Minibinder variants against mimivirus acetyltransferase R151

A helical tyrosine, with an aspartate close by on either side, marks this site on the uncharacterized acetyltransferase R151 of Acanthamoeba polyphaga mimivirus. Variants of an 80-residue minibinder were ranked against it. All structures and binding effects described here were computed, not measured.

Target sequence: MSNLSSLKKLMVGFLSRHNFSNRDYFSGETYLRTFDHYTIIDKVYTTKYGICMELNYVFHIILTNHHIPNYLVKCHKKKSNGDFYDLFHLAIIVELDGSKYFIDVGFGEHFIEPVELNHNSITGNIKVIFNQLENTNISTYDISTNNILILRVTDEPLNNIKHIESNYQKFFHSKPEEFPLCRVLFERKFDAKTNQYIPLVPDYQYIKKANY

Starting binder: MKRRRPITAAEQARAAELYREQLERLGRGIPFPPIDFSGLSPEVRSLVERFVRIIREFGVDDLDEALASLERYLEAIARR

This is the structural model for those sequences.
């Protein structure tokens, strides 16, 4: 089995066992809102769901335990006005056989396999555009589907868990107008048989009902 | 909604001690006797069991941080 095939198998395995859900933003449960190595693994292990920071952190640790060179990266979503949200999305870059791959098990849609990070590369319906910021050594990748930019990835290792904790607290203290995932319950299960993300119903209905 | 009963300082100290013992034995690679959960509520027992499972499955890179993580979780439970 190739190294890329093994990586894909790990990714599909994780996606099949863990759901994306932002329900904790709406539930008011506060003691699970501590971002550290043990607490986040415990939360994802016991509940089988999480947001990007929780799911991708745990998958990063799983990859590391499998001796797959990887690092966490910040990504930014674009607002309708063209600016980027200040809150960052967390994802993974894997270095494999001289190539870089974008891994995201915490987005809740779009990402079903490793995405090769080369200029103009295409993986399924995902296109990657490479950029390098002037006067820096910092590379970025624009990840698009159907010509719509979904993430700008900054290729810079995020080594300080306290930066993730700060962003995690910012998310839970954000108002609905400040970030889309603070406005509506969004829950997705990955179905390996169809290779697609499936909305979770009735979880959406139950939470909305409880709040009203 | 009914509040959960606060855990005592004695219960927190007991849970931390049990976990510390597991961390030390794991680092030495020695077998463990069964854990005596006497005096712990079901919630705190479950927490200790889960954290022990995590260190066995994912290892430990810093014993002090591993213990501090459990203590923060216990403090969060106690504040509810």
């Amino acid at each position: 089995m190739s190294n890329l095939s093994s990586l894909k198998k790990l990714m599909v395995g994780f996606l099949s066992r863990h759901n994306f859900s932002n329900r904790d933003y709406f539930s008011g449960e506060t003691y699970l809102r501590t971002f550290d190595h043990y607490t986040i693994i415990d939360k994802v292990y016991t509940t089988k769901y999480g947001i990007c920071m929780e799911l991708n952190y745990v998958f990063h640790i799983i990859l590391t335990n499998h001796h797959i060179p990887n690092y966490l990266v910040k990504c930014h979503k674009k607002k309708s006005n063209g600016d980027f949200y200040d809150l960052f999305h967390l994802a993974i870059i894997v270095e494999l056989d001289g190539s870089k791959y974008f891994i995201d098990v915490g987005f809740g849609e779009h990402f079903i396999e490793p995405v090769e990070l080369n200029h103009n590369s295409i993986t399924g319906n995902i296109k990657v555009i490479f950029n390098q910021l002037e006067n820096t050594n910092i590379s970025t990748y624009d990840i698009s589907t159907n010509n719509i930019l979904i993430l700008r990835v900054t290729d810079e290792p995020l080594n300080n868990i306290k930066h993730i904790e700060s962003n995690y607290q910012k998310f839970f203290h954000s108002k609905p107008e400040e970030f889309p995932l603070c406005r509506v319950l969004f829950e997705r299960k990955f179905d390996a048989k169809t290779n697609q993300y499936i909305p979770l119903v009735p979880d959406y209905q139950y939470i909305k009902k409880a709040n009203y | 909604m009914k509040r959960r009963r606060p855990i005592t300082a004695a219960e927190q100290a007991r849970a931390a001690e049990l976990y510390r013992e597991q961390l030390e034995r794991l680092g030495r690679g020695i077998p463990f006797p069964p854990i005596d959960f006497s005096g712990l509520s079901p919630e705190v027992r479950s927490l200790v069991e889960r954290f022990v499972r995590i260190i066995r499955e994912f290892g430990v890179d810093d014993l002090d941080e591993a213990l501090a993580s459990l203590e923060r979780y216990l403090e969060a439970i106690a504040r509810r």

At the start, binder helices 2 and 3 surrounded that tyrosine, target Tyr38, while binder Arg50 and Arg72 formed salt bridges with target Asp42 and Asp36, respectively. Each candidate was built on the best design so far and compared with it.

The first candidate combined Gln22→Arg and Tyr73→Asn. Binder Gln22, in helix 1, had no stable target contact; Tyr73, in helix 3, lay against target Leu32 and Thr39 and hydrogen-bonded to Asp42. The pair left the predicted hold on the target far tighter and was kept. Arg22 stayed off the interface, while Asn73 hydrogen-bonded to target Thr39. A small polar group may fit there better than a ring, though this candidate alone could not separate the swaps.

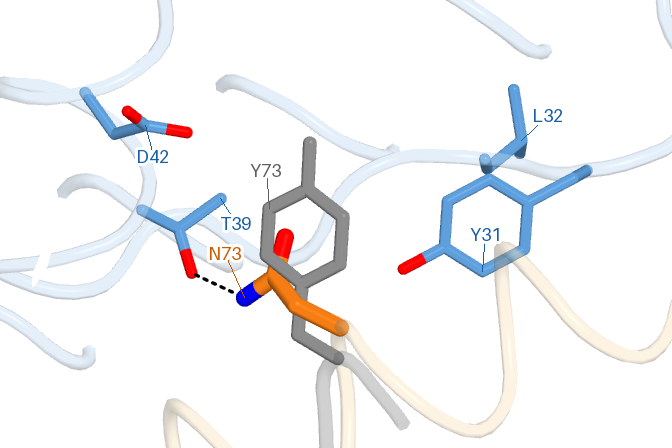
Tyr73→Asn, with the old side chain gray, the new one orange, and target Tyr31, Leu32, Thr39 and Asp42 blue. Each close-up shows one of several predicted models, with close polar atoms joined by dashes; the text counts only contacts that most of the models share.

Val60→Ala shortened a binder loop residue that grazed target Tyr38. Following the swap, predicted binding was reduced, and valine stayed. Alanine still grazed the ring, and binder Asn73 gained hydrogen bonding to target Tyr31, so the contacts did not explain the loss.

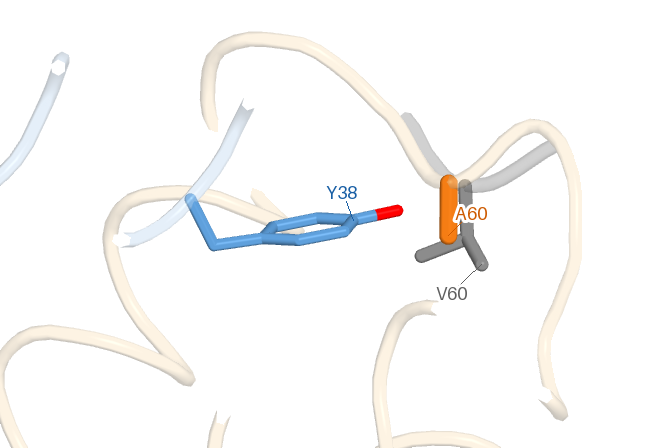
Val60→Ala beside target Tyr38.

Leu47→Tyr replaced a helix 2 residue that only brushed target Asp42. The variant behaved in the model as a severely compromised binder and was dropped. Tyrosine also just brushed Asp42, and binder Phe51 lost its packing there, although hydrogen bonds appeared elsewhere. The larger ring may have disturbed how helix 2 sat.

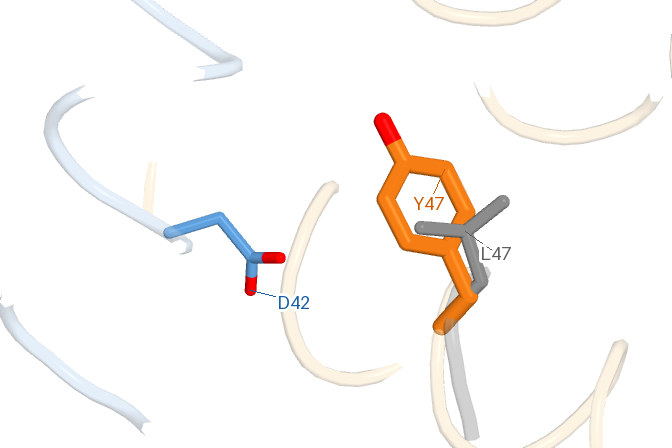
Leu47→Tyr near target Asp42.

Next came Phe51→Tyr in helix 2 with Ala66→Met in helix 3. Both original residues rested on target Tyr38, and Phe51 also met target Asp42. The pair hurt predicted binding and was discarded. Both new residues still reached Tyr38, but position 51 lost Asp42 and binder Ile55 lost Tyr38. Either swap could have crowded the space around the target's ring.

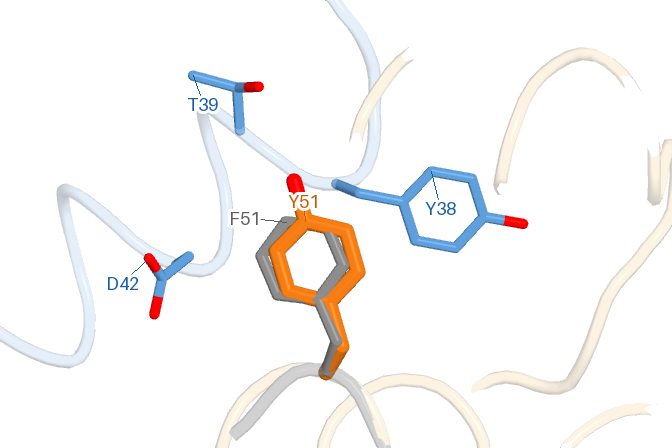
Phe51→Tyr with target Tyr38, Thr39 and Asp42.

Gln12→Leu changed a helix 1 residue with no lasting target contact. It left the modelled hold looser and was not kept. Leucine made no lasting contact either, and a new hydrogen bond from the binder's Glu57 backbone to target Asn65 did not account for the decline.

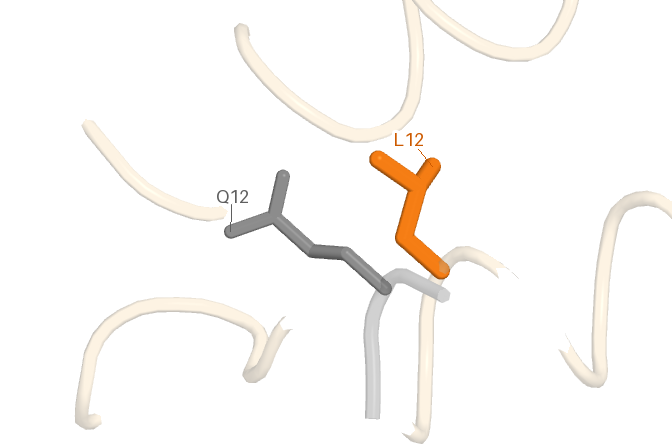
Gln12→Leu, with no target residue close enough to draw.

Glu57→Thr altered a helix 2 residue that lightly touched target Tyr45 and Asn65. Following this swap, computed binding was slightly enhanced, and it was carried forward. Threonine retained only the light touch on Asn65, leaving no clear contact to credit.

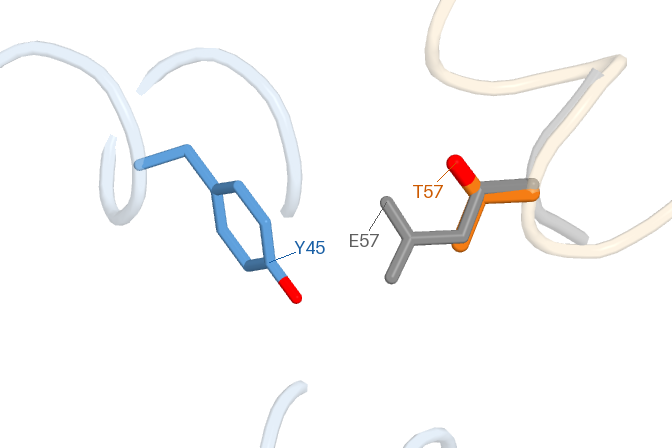
Glu57→Thr near target Tyr45.

Val60→Ala was then applied to the design carrying Thr57, where the loop valine still skimmed target Tyr38. The variant behaved as a poorer binder in the prediction and was set aside. Alanine skimmed the same ring, while binder Phe58 traded target Tyr45 for Ile62, perhaps reflecting a shift at the end of helix 2.

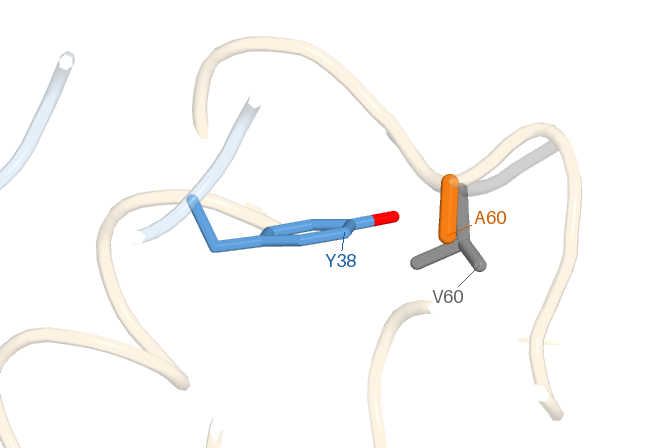
Val60→Ala and target Tyr38.

Ala66→Ser added a hydroxyl where helix 3 pressed on target Tyr38. It did not appreciably change predicted binding, so alanine remained. Serine preserved that contact, while binder Ile55 lost Tyr38 and binder Phe58 gained target Ile62. The position appeared to tolerate some polarity in a small side chain.

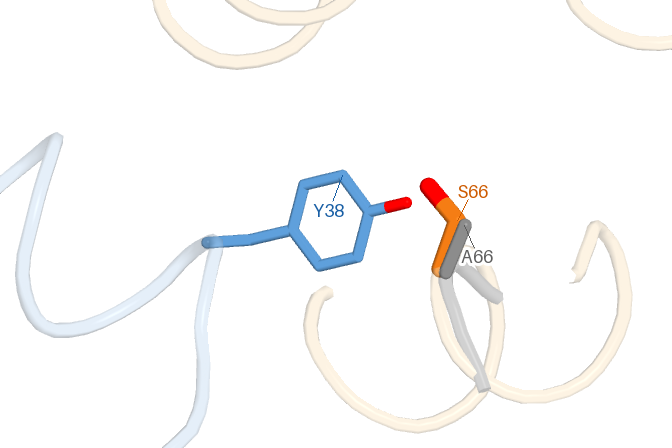
Ala66→Ser beside target Tyr38.

Ile30→Leu and Val60→Ala changed two binder loop residues, the first without stable target contact and the second at the edge of target Tyr38. Together they left the predicted hold tighter, and both were kept. Leu30 remained off the interface, but Ala60 now settled against Tyr38 as binder Ile54 lost that contact. Since Val60→Ala alone had hurt this same design, Leu30 apparently made the difference, possibly through packing within the binder. It was never tried alone.

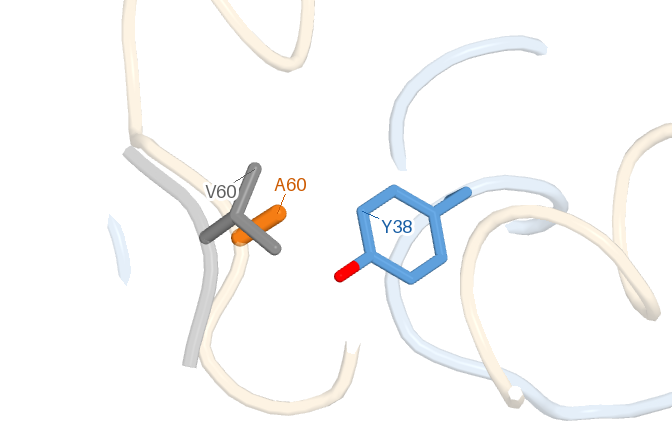
Val60→Ala shown with target Tyr38.

Arg22→Gln restored the starting residue at a helix 1 position outside the interface. Afterward, predicted binding was essentially unaltered, and Arg22 stayed. Glutamine likewise found no steady partner. This pointed to Tyr73→Asn as the likely source of the first candidate's gain.

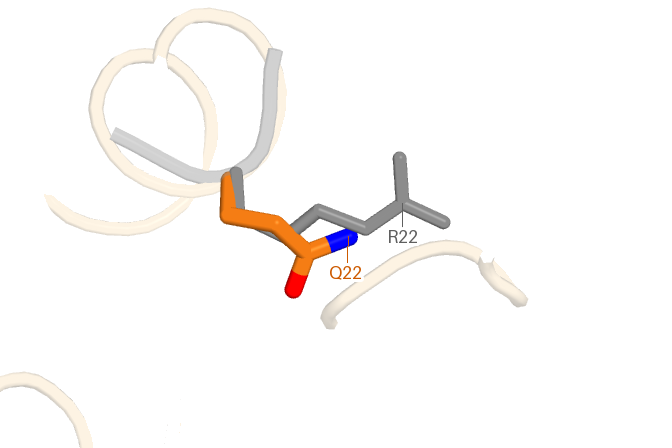
Arg22→Gln, with no target residue near enough to show.

Leu63→Pro replaced a residue early in helix 3 that had no persistent target contact. The variant was modelled as a slightly improved binder and became the best design so far. Proline also stayed clear of the target, but binder Arg72 gained a hydrogen bond to target Thr34. That bond had also appeared with Arg22→Gln without benefit, so a likelier reason was that proline steadied the start of the helix.

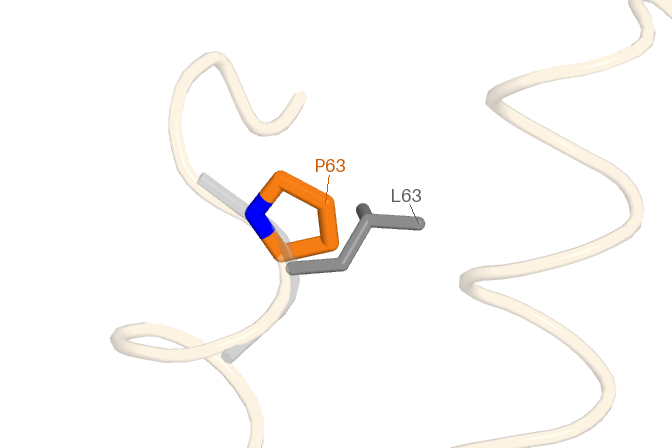
Leu63→Pro, with no target residue within drawing range.

Phe58→Gln concerned a helix 2 ring that nestled among target Ile41, Tyr45, Ile61, Ile62 and Asn65. The swap hurt predicted binding badly and was rejected. Glutamine made only glancing contact with target His37, Ile41, Ile61 and Asn65. A flexible amide probably could not cover this largely hydrophobic patch as the ring had.

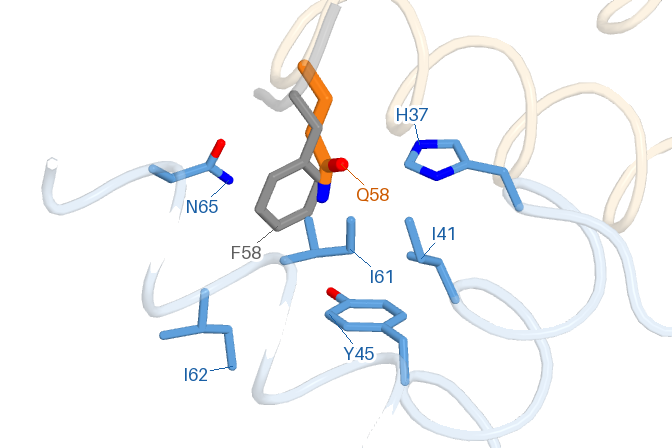
Phe58→Gln among target His37, Ile41, Tyr45, Ile61, Ile62 and Asn65.

Phe51→Trp enlarged the helix 2 ring lying against target Tyr38 and Asp42. It left the computed hold looser, so phenylalanine stayed. Tryptophan kept both contacts, reached target Thr39 and hydrogen-bonded to Asp42. However, binder Phe58 lost target Ile62 and binder Ala60 lost target Tyr38, suggesting that the extra bulk displaced neighboring packing.

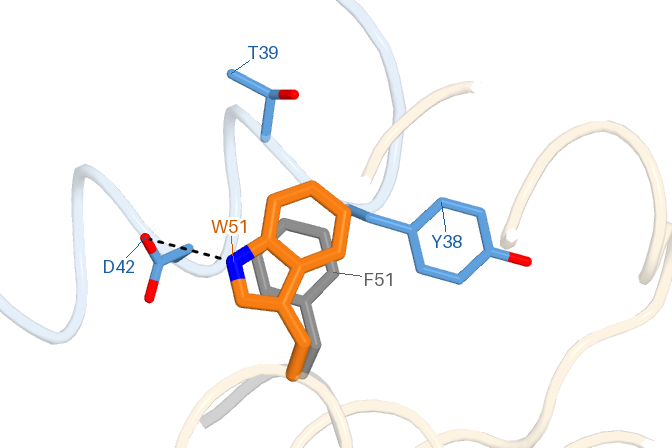
Phe51→Trp with target Tyr38, Thr39 and Asp42.

Pro33→Ala changed a binder loop residue with no regular target contact. Following the swap, expected binding was about the same, and proline was retained. Alanine was also uninvolved at the interface. Binder Ala76 and Arg80 picked up target Tyr31 while binder Phe58 lost target Ile62, with no evident net effect.

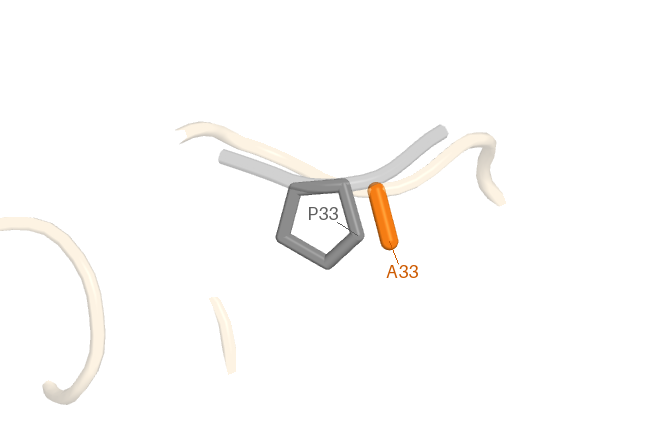
Pro33→Ala, with no target residue close enough to appear.

Tyr19→Met in helix 1 came with Ile55→Tyr in helix 2. Binder Tyr19 had brushed target Tyr38, and Ile55 had leaned on it. The variant behaved as a compromised binder in the model and was dropped. Met19 had no steady target contact, while Tyr55 still met Tyr38. Binder Ala60 lost that ring and binder Phe58 lost target Ile62, consistent with crowding, although neither swap was isolated.

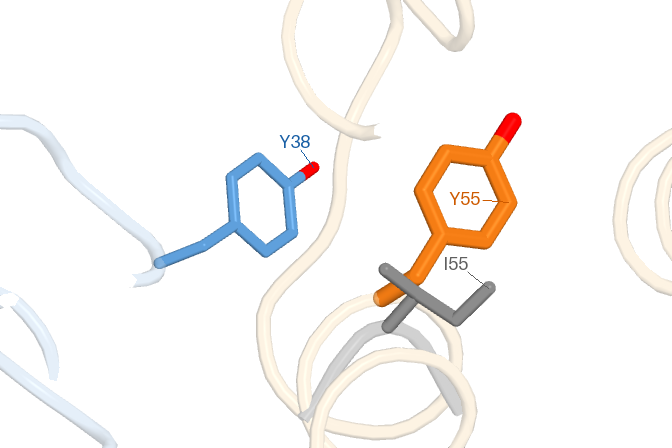
Ile55→Tyr beside target Tyr38.

Another candidate joined Phe51→Asn with Glu65→Arg. Binder Phe51 had rested on target Tyr38 and Asp42, while Glu65, in helix 3, sat near the similarly charged target Asp36. The pair greatly hurt predicted binding and was not kept. Asn51 scarcely reached Tyr38 and Asp42, and Arg65 only grazed Tyr38. Lost aromatic packing plausibly outweighed any relief of charge repulsion, but the two effects were not separated.

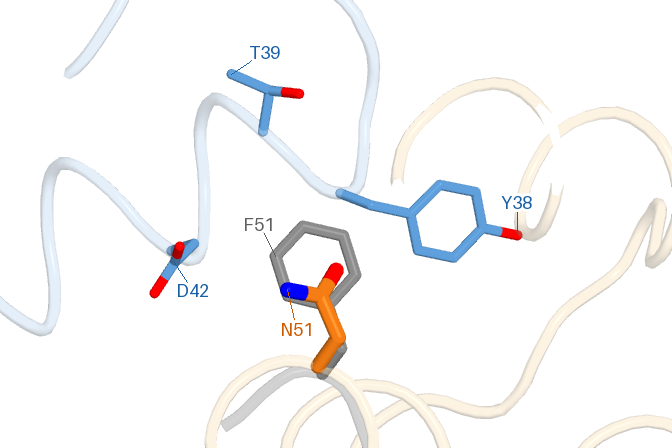
Phe51→Asn with target Tyr38, Thr39 and Asp42.

Ile55→Arg in helix 2 was paired with Ser69→Tyr in helix 3. Both original residues lay against target Tyr38, and Ser69 also hydrogen-bonded to target Asp36 and Thr39. The swaps left the predicted hold far looser and were rejected. The binder could not be placed reliably, so no new contacts could be read. A charge beside the target's ring, bulk in the serine's place, or both may have disrupted the fit.

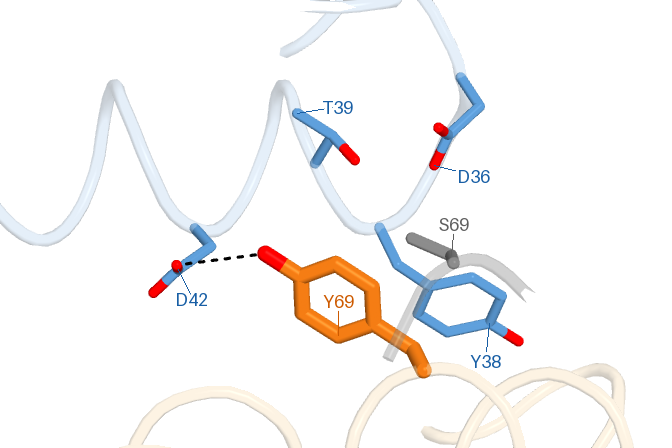
Ser69→Tyr with target Asp36, Tyr38, Thr39 and Asp42.

The best design overall carried Gln22→Arg, Ile30→Leu, Glu57→Thr, Val60→Ala, Leu63→Pro and Tyr73→Asn. It ranked far above the start in predicted binding, and its interface was modelled with confidence.

Final binder: MKRRRPITAAEQARAAELYRERLERLGRGLPFPPIDFSGLSPEVRSLVERFVRIIRTFGADDPDEALASLERNLEAIARR

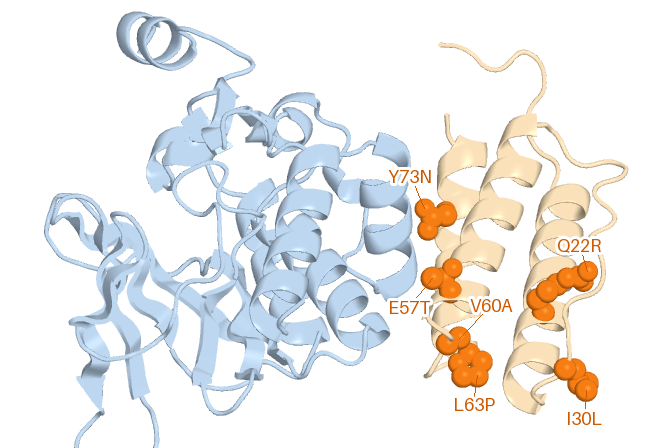
The whole final complex, with the target pale blue, the binder pale orange and side chains that differ from the start as orange spheres.

For this target, the predictions favored phenylalanine at binder position 58, covering the patch around target Ile41, Tyr45, Ile61 and Ile62, and at position 51, against target Tyr38 and Asp42. Compact binder residues completed the enclosure of Tyr38: Ile55, Ser69, alanine or serine at 66, and Ala60, which was favored only alongside Leu30. On the polar side, binder Ser69 and Asn73 offered short hydrogen-bonding groups to target Thr39. Binder Arg50 and Arg72 paired with target Asp42 and Asp36, though neither arginine was varied.

The predictions argued against trading either phenylalanine for a polar amide, placing tyrosine at binder position 47 or 73, and adding bulk or charge around target Tyr38, although several of these warnings rested on paired swaps. They favored preserving the close fit around that tyrosine over collecting extra hydrogen bonds.